# Side-chain replacements in an antibody Fv against a DUF1778 domain-containing protein

Target, a DUF1778 domain-containing protein: MRTTKATLAVERLKTRTGNTRYAAVSMPGDLFYLTDRSSGTAEKLCAPLPPDEFVAFVNAIAPPAPRKASKLDVAFEEKIRNAKR

Starting Fv, with VH and VL each numbered sequentially: VH: EVQLVESGGGLVQPGGSLRLSCAASGFTLSKYAMNWVRQAPGKGLEWVGQIHKYQNVTTTHYAESVKGRFTISRDDSKNSLYLQMNSLKTEDTAVYYCARAPFNTFDGFDYWGQGTTVTVSS VL: DIVMTQTPLSLSVTPGQPASISCKSSQSLLDELGVQSLNWVLQKPGQSPQRLIYEASNRDSGVPDRFSGSGSGTDFTLKISRVEAEDVGVYYCMQNLYLYTFGQGTKLEIK

Folding the sequences together gives this model.
Amino acid sequence: MRTTKATLAVERLKTRTGNTRYAAVSMPGDLFYLTDRSSGTAEKLCAPLPPDEFVAFVNAIAPPAPRKASKLDVAFEEKIRNAKR
Amino acid sequence: EVQLVESGGGLVQPGGSLRLSCAASGFTLSKYAMNWVRQAPGKGLEWVGQIHKYQNVTTTHYAESVKGRFTISRDDSKNSLYLQMNSLKTEDTAVYYCARAPFNTFDGFDYWGQGTTVTVSS
Amino acid sequence: DIVMTQTPLSLSVTPGQPASISCKSSQSLLDELGVQSLNWVLQKPGQSPQRLIYEASNRDSGVPDRFSGSGSGTDFTLKISRVEAEDVGVYYCMQNLYLYTFGQGTKLEIK
Repeated sequence: MRTTKATLAVERLKTRTGNTRYAAVSMPGDLFYLTDRSSGTAEKLCAPLPPDEFVAFVNAIAPPAPRKASKLDVAFEEKIRNAKR
Repeated sequence: EVQLVESGGGLVQPGGSLRLSCAASGFTLSKYAMNWVRQAPGKGLEWVGQIHKYQNVTTTHYAESVKGRFTISRDDSKNSLYLQMNSLKTEDTAVYYCARAPFNTFDGFDYWGQGTTVTVSS
Repeated sequence: DIVMTQTPLSLSVTPGQPASISCKSSQSLLDELGVQSLNWVLQKPGQSPQRLIYEASNRDSGVPDRFSGSGSGTDFTLKISRVEAEDVGVYYCMQNLYLYTFGQGTKLEIK
């Protein structure tokens, strides 16, 4: 079994946020990006990054105790996606 | 209605600096990945860079041709995007557009500004 | 880096006739969800660019149905079934799998 620092960073992110939909996606050239796999859609949350930069990005997300995601943020994001897609 | 308006273009000598602005209206700029794209006279489109914020994390990315010379920033209170251009070269002569990617994604650009012209010449 | 190659670079078409533009990428543009990360952008004379097609085949809002996109992997095509005078301009393909890269552009003219 293989465990990478990218995979471990994402597992810690899932734990501290309660969002189990986060996933790391591996790309050619030793690059990674973060996704949120809501409703069968993979939203790309960063550009492809080298391992150290990817881990730094993931570790910086919401390191304090999480605020509840507001219904306004979710509703607004959904409305914009539907308007353009 | 969504609008993007660039300004700050002008004539500058090689080695000089210039700061471009992009004023956004009709949407909250910090909720979107924002991009700069340029077009040299008589040439095609070239992506320059992007600024994106996911939650509390801001990231920037640049085309290799401008890395270390250009810096993208944002002022949320003014709903404005900026491009600081340093160590300008004649190859940087172009019309500069700001462009919006839809919602927190890296999709194709759904809105473009009208552009501002930068001329780098002795 | 993903290289985008368009052919032809220039196209002259009689009004009412079809036009076809090819775009080839140096690597597959298919993402992890099976989406083709390819866009078509039009720049009319004296205007800013505007998106026509996203995800290889989806027309943007307000784009006439005479425009159609197709293709997958590394080979993509934009077709205009009947060219009209307002269709003149430069057409770019653009990949969005790894940041953004444009093709060289195809200038469409009416003869």

Every structure and every effect on binding described here was a computational call, drawn from a model's assessment of the interface rather than from measurement.

## Round 1: VL Leu97Phe/Tyr98Phe

The thing to know about VL Leu97Phe/Tyr98Phe is that it weakened the predicted interaction, so the starting design remained the parent sequence. In CDR-L3, Leu97 had only grazed target Met27, whereas phenylalanine lay against Met27 and Pro28. Position 98 kept target Leu31 and Pro48. These contacts did not explain the loss.

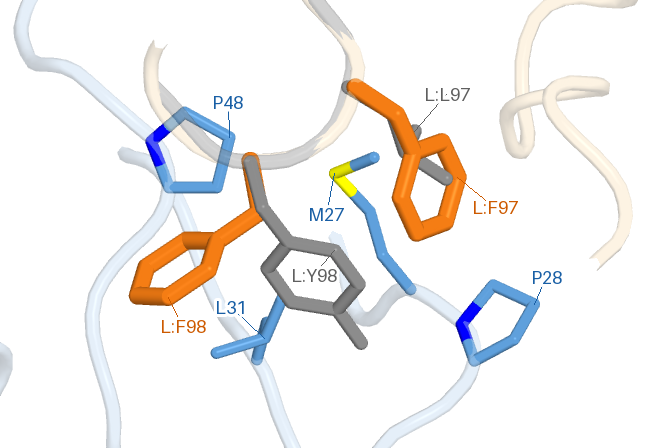
VL Leu97Phe/Tyr98Phe, with old side chains in gray, new ones in orange, and target Met27, Pro28, Leu31 and Pro48 in blue. Dashes in these pictures mark polar contacts in a single prediction; a bond that most other predictions lack is treated as absent in the text.

## Round 2: VL Leu33Gln/Glu55Ile

VL Leu33Gln/Glu55Ile left the Fv a weaker predicted binder and was dropped. Position 33 in CDR-L1 traded packing against target Ala42 for a hydrogen bond to its backbone, while neither residue at VL 55 made lasting contact. Losing nonpolar packing may have outweighed gains elsewhere, including a hydrogen bond from VH Asn104 to target Glu43.

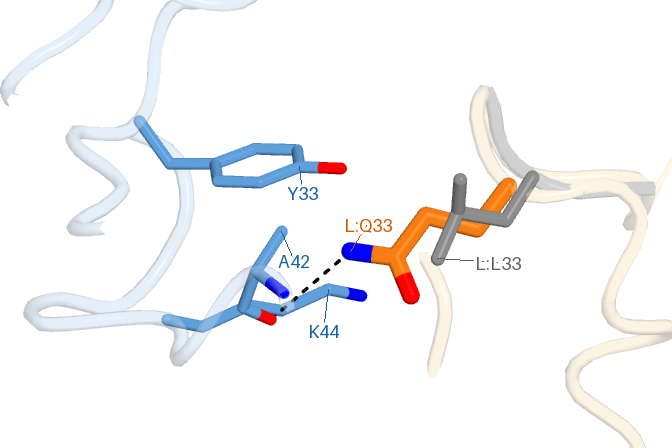
VL Leu33Gln beside target Tyr33, Ala42 and Lys44.

## Round 3: VH Asn56Trp/Thr59Val and VL Glu32Tyr/Leu97Trp

With VH Asn56Trp/Thr59Val and VL Glu32Tyr/Leu97Trp in place, the Fv was predicted to fall far short of the parent sequence, which was kept. VH Asn56 had hydrogen-bonded to the backbone of target Ala60 and Ala62, and VL Glu32 to target Tyr33. Bulky rings may have disrupted these bonds, but the variant could not be placed reliably.

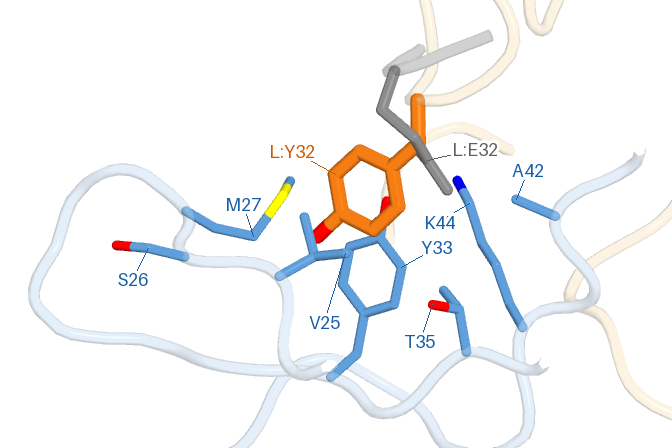
VL Glu32Tyr overlaid on the parent pose near target Val25, Met27 and Tyr33.

## Round 4: VH Asn56Tyr/Asn104Tyr and VL Glu32Trp/Glu55Ala

VH Asn56Tyr/Asn104Tyr and VL Glu32Trp/Glu55Ala, compared with the parent sequence, produced much looser predicted binding and were discarded. Aromatics again displaced the hydrogen-bonding side chains at VH 56 and VL 32. That suggested a shared cause with round 3, though no dependable structure supported it.

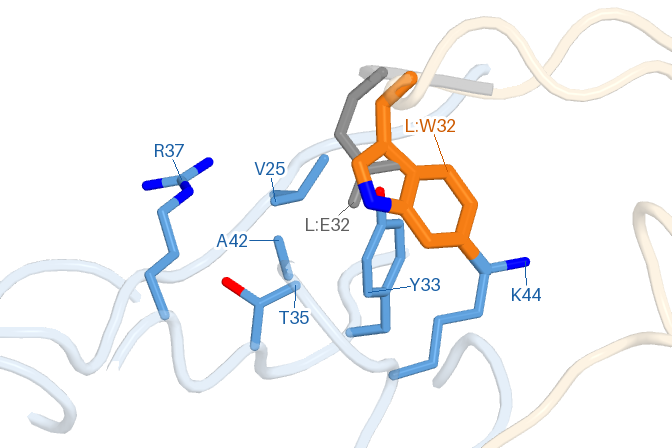
VL Glu32Trp near target Val25, Tyr33, Arg37 and Lys44.

## Round 5: VH Tyr32Val/Phe103Trp

VH Tyr32Val/Phe103Trp left the modelled hold on the target tighter, and the variant became the parent sequence. In CDR-H3, Phe103 had only brushed target Glu43, while the larger tryptophan packed against it. The pose shifted, and VH Asn104 gained a backbone-to-backbone hydrogen bond with target Lys44. VH 32 made no stable contact either way, but could have contributed indirectly.

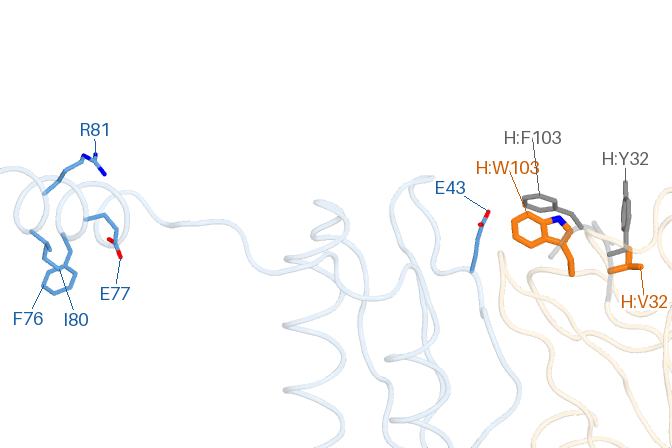
VH Tyr32Val/Phe103Trp with target Glu43, Phe76, Glu77, Ile80 and Arg81.

## Round 6: VH Tyr54Leu/Val57Tyr/Trp103Ser and VL Glu32Phe

The thing to know about VH Tyr54Leu/Val57Tyr/Trp103Ser with VL Glu32Phe is that it greatly weakened the predicted interaction and was rejected. In CDR-H2, Tyr54 had hydrogen-bonded to target Tyr22 and, together with Val57, covered a hydrophobic patch of target Leu45, Phe57, Ala60 and Ile61. Reshaping both residues may have spoiled that fit, although the new pose was too uncertain to interpret.

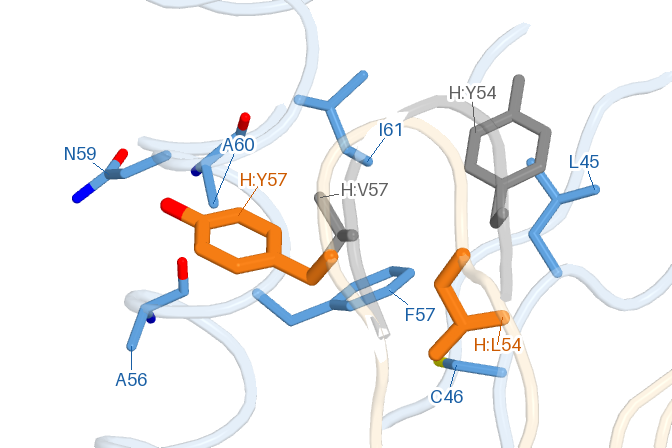
VH Tyr54Leu/Val57Tyr overlaid on the parent pose near target Leu45, Phe57, Ala60 and Ile61.

## Round 7: VH Tyr54Trp/Gln55Ser/Phe106Leu and VL Leu33Ile

VH Tyr54Trp/Gln55Ser/Phe106Leu with VL Leu33Ile left the Fv a far weaker predicted binder, so the parent sequence stood. Besides altering VH Tyr54, the set changed VH Phe106, which had rested on target Lys44, Leu45 and Cys46, and VL Leu33, which had met target Ala42 and Lys44. No trustworthy pose emerged, suggesting that preserving hydrophobicity without shape was not enough.

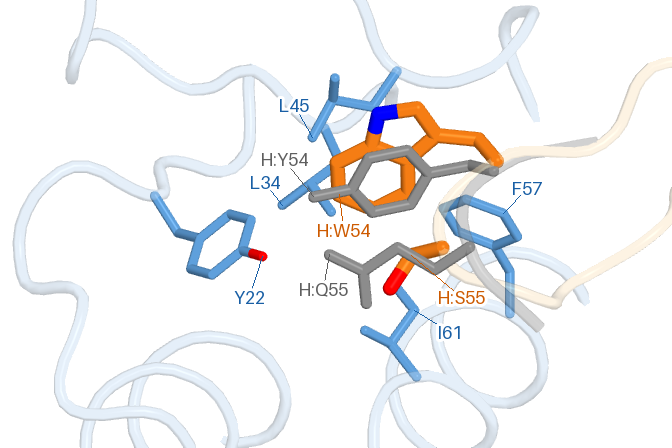
VH Tyr54Trp/Gln55Ser overlaid on the parent pose near target Tyr22, Leu45, Phe57 and Ile61.

## Round 8: VL Asp31Phe

With VL Asp31Phe in place, the Fv appeared to match the parent sequence in predicted binding, and the replacement was not kept. A salt bridge to target Lys44 gave way to packing against Val25, Met27, Tyr33 and Lys44. As the pose shifted, VL Glu32 gained a salt bridge to target Arg37, but VH Asn104 lost its backbone bond. Gains and losses plausibly cancelled.

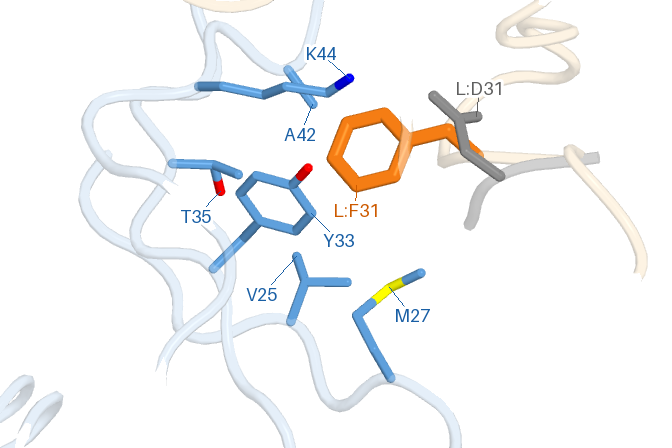
VL Asp31Phe among target Val25, Met27, Tyr33 and Lys44.

## Round 9: VH Asn104Arg

VH Asn104Arg produced predicted binding about equal to that of the parent sequence and was not adopted. Arginine kept the packing against target Glu43 and the backbone bond to Lys44, adding a salt bridge with Glu43. Such bridges often yield little, because pairing charges means stripping water from them.

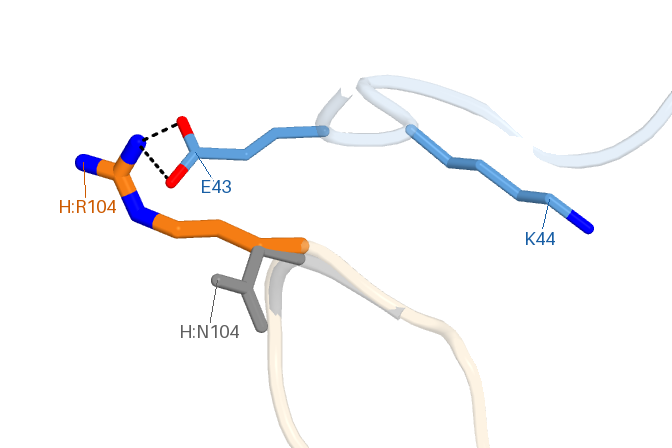
VH Asn104Arg beside target Glu43 and Lys44.

## Round 10: VH Thr59Val and VL Leu97Ile

VH Thr59Val with VL Leu97Ile left the computed hold much looser, and both were dropped. The new side chains still met target Phe57 and Met27, respectively, but VL Glu32 lost its contact with target Met27 and its hydrogen bond to Tyr33. These modest changes did not readily explain so large a loss.

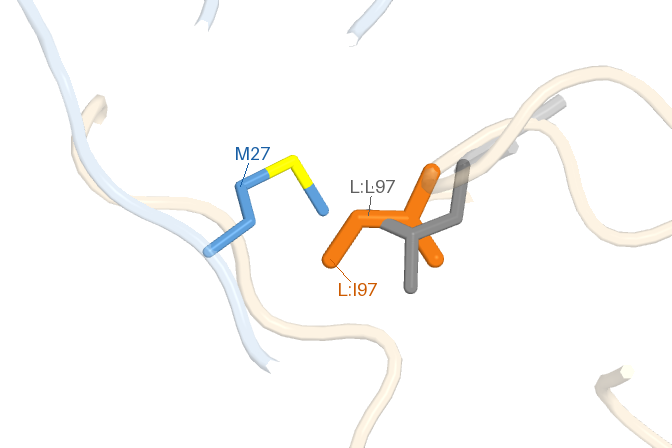
VL Leu97Ile beside target Met27.

## Round 11: VH His52Tyr

The thing to know about VH His52Tyr is that it strengthened the predicted interaction, giving a new parent sequence. This CDR-H2 histidine had hydrogen-bonded to the backbone of target Leu45. Tyrosine bonded instead to the backbone of target Ala47 and packed against Cys46 and Ala47. Its longer reach and broader ring probably suited this loop, outweighing losses that included the bond between VL Glu32 and target Tyr33.

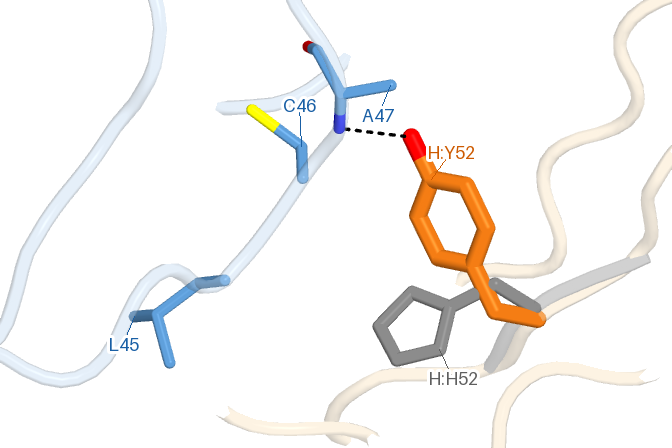
VH His52Tyr along target Leu45, Cys46 and Ala47.

## Round 12: VH Tyr54Met

VH Tyr54Met left the Fv a much weaker predicted binder and was rejected. The variant had no reliable pose, but this single replacement isolated the position's importance. Flexible methionine lacks both the hydroxyl suited to bonding with target Tyr22 and the flat ring that had covered target Leu45, Phe57 and Ile61. Either loss could have been responsible.

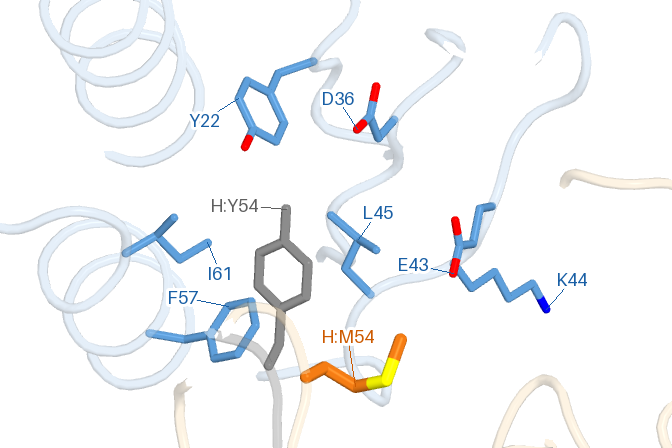
VH Tyr54Met with target Tyr22, Leu45, Phe57 and Ile61.

## Round 13: VH Tyr52Val and VL Leu99Met

With VH Tyr52Val and VL Leu99Met in place, the Fv was predicted to underperform the parent sequence, which was retained. Valine merely skimmed target Leu45, giving up tyrosine's packing and backbone bond. VL Met99 reached target Ala47, and VL Glu32 regained its bond to target Tyr33, but these apparently could not compensate.

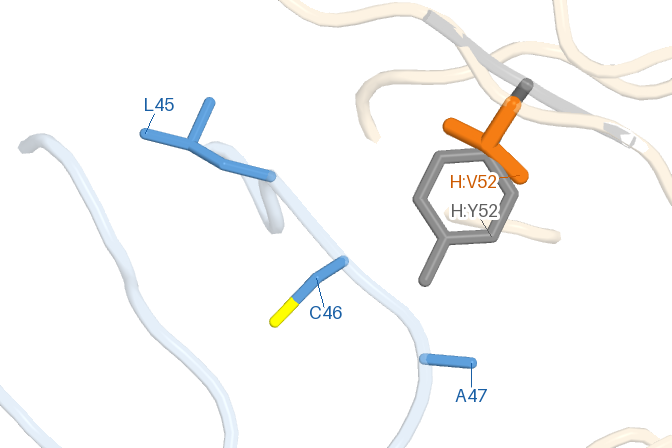
VH Tyr52Val beside target Leu45, Cys46 and Ala47.

## Round 14: VH Val32Tyr/Trp103Phe and VL Glu32Pro/Tyr98Phe

VH Val32Tyr/Trp103Phe with VL Glu32Pro/Tyr98Phe produced tighter predicted binding than the parent sequence, and all four were carried forward. The VH pair reversed round 5, with either ring at 103 now resting on target Leu45. VL Pro32 kept glutamate's contacts with target Val25 and Met27, while target Tyr33 gained a hydrogen bond from VL Asp31 and packing from VL Leu33. VL 98 exchanged a bond to the backbone of target Pro28 for packing against that residue.

Proline may have stiffened CDR-L1 in a useful shape, but no replacement was tested alone, and VL Tyr98Phe had also been part of the losing pair in round 1.

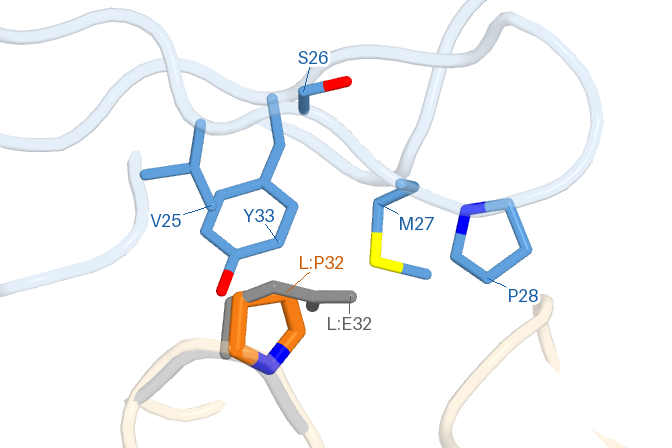
VL Glu32Pro near target Val25, Met27, Pro28 and Tyr33.

## Round 15: VL Leu97Val

VL Leu97Val left the predicted hold about as it was, so leucine stayed. Leucine had packed against target Met27, whereas the shorter valine only grazed Met27 and Pro48. That packing therefore seemed to contribute little.

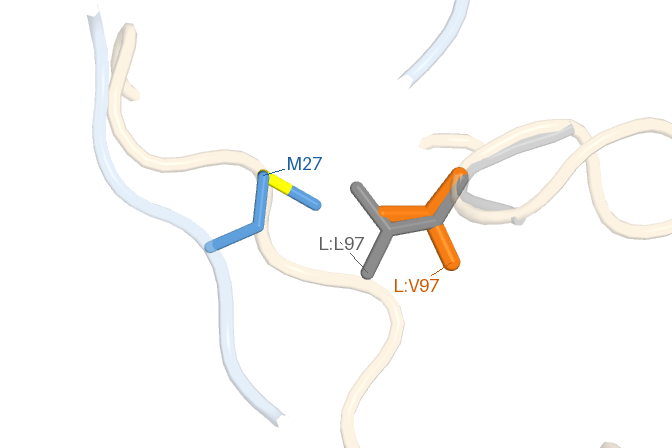
VL Leu97Val beside target Met27.

## Round 16: VH Phe106Arg and VL Pro32Glu/Leu33Glu/Phe98Tyr

The thing to know about VH Phe106Arg with VL Pro32Glu/Leu33Glu/Phe98Tyr is that it sharply weakened the predicted interaction and was discarded. It undid both VL changes from round 14 and put charges where VH Phe106 had covered target Lys44 to Cys46 and VL Leu33 had met target Tyr33, Ala42 and Lys44. Burying charge there was plausibly costly, though no credible pose was available to check.

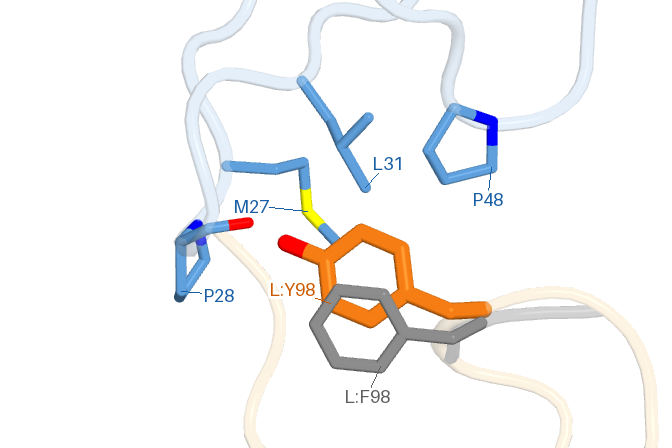
VL Phe98Tyr overlaid on the parent pose near target Met27, Pro28, Leu31 and Pro48.

## The resulting design

The round 14 variant was the best overall, with far stronger predicted binding than the start and a confidently modelled interface. Its net replacements were VH His52Tyr and VL Glu32Pro/Tyr98Phe.

Final Fv: VH: EVQLVESGGGLVQPGGSLRLSCAASGFTLSKYAMNWVRQAPGKGLEWVGQIYKYQNVTTTHYAESVKGRFTISRDDSKNSLYLQMNSLKTEDTAVYYCARAPFNTFDGFDYWGQGTTVTVSS VL: DIVMTQTPLSLSVTPGQPASISCKSSQSLLDPLGVQSLNWVLQKPGQSPQRLIYEASNRDSGVPDRFSGSGSGTDFTLKISRVEAEDVGVYYCMQNLFLYTFGQGTKLEIK

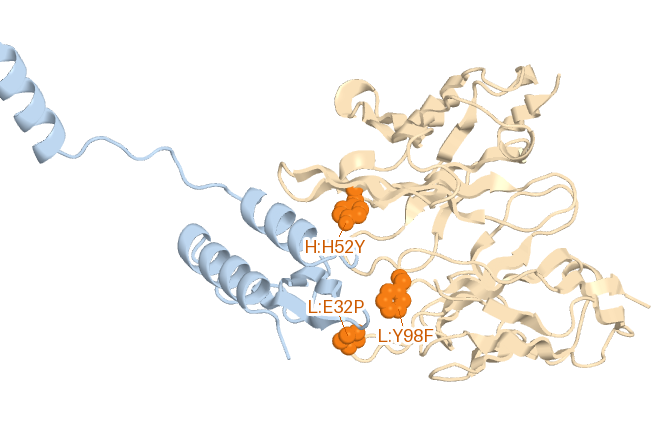
The final complex, with the target in pale blue, the Fv in pale orange, and side chains that differ from the start as orange spheres.

## What this target wants from a binder

The predictions most clearly favored two CDR-H2 tyrosines: VH Tyr52 along target Cys46 and Ala47, and VH Tyr54 bonding to target Tyr22 while covering the hydrophobic patch beside VH Val57. In CDR-H3, the favored design laid aromatic Phe103 and Phe106 against target Leu45, while position 104 accepted asparagine or arginine and bonded through its backbone to target Lys44.

With less certainty, the predictions favored nonpolar VL Pro32, Leu33 and Phe98 across the target surface around Met27 and Tyr33. VL Asp31 paired with target Lys44, although phenylalanine served about as well, and VL 97 accepted leucine or valine.

The predictions argued against replacing VH Tyr54. They also disfavored combinations that shrank VH 52, replaced VH Phe106, VH Thr59 or VL Leu33, or put aromatics at VH 56 or VL 32. Extra contacts alone did not ensure tighter predicted binding.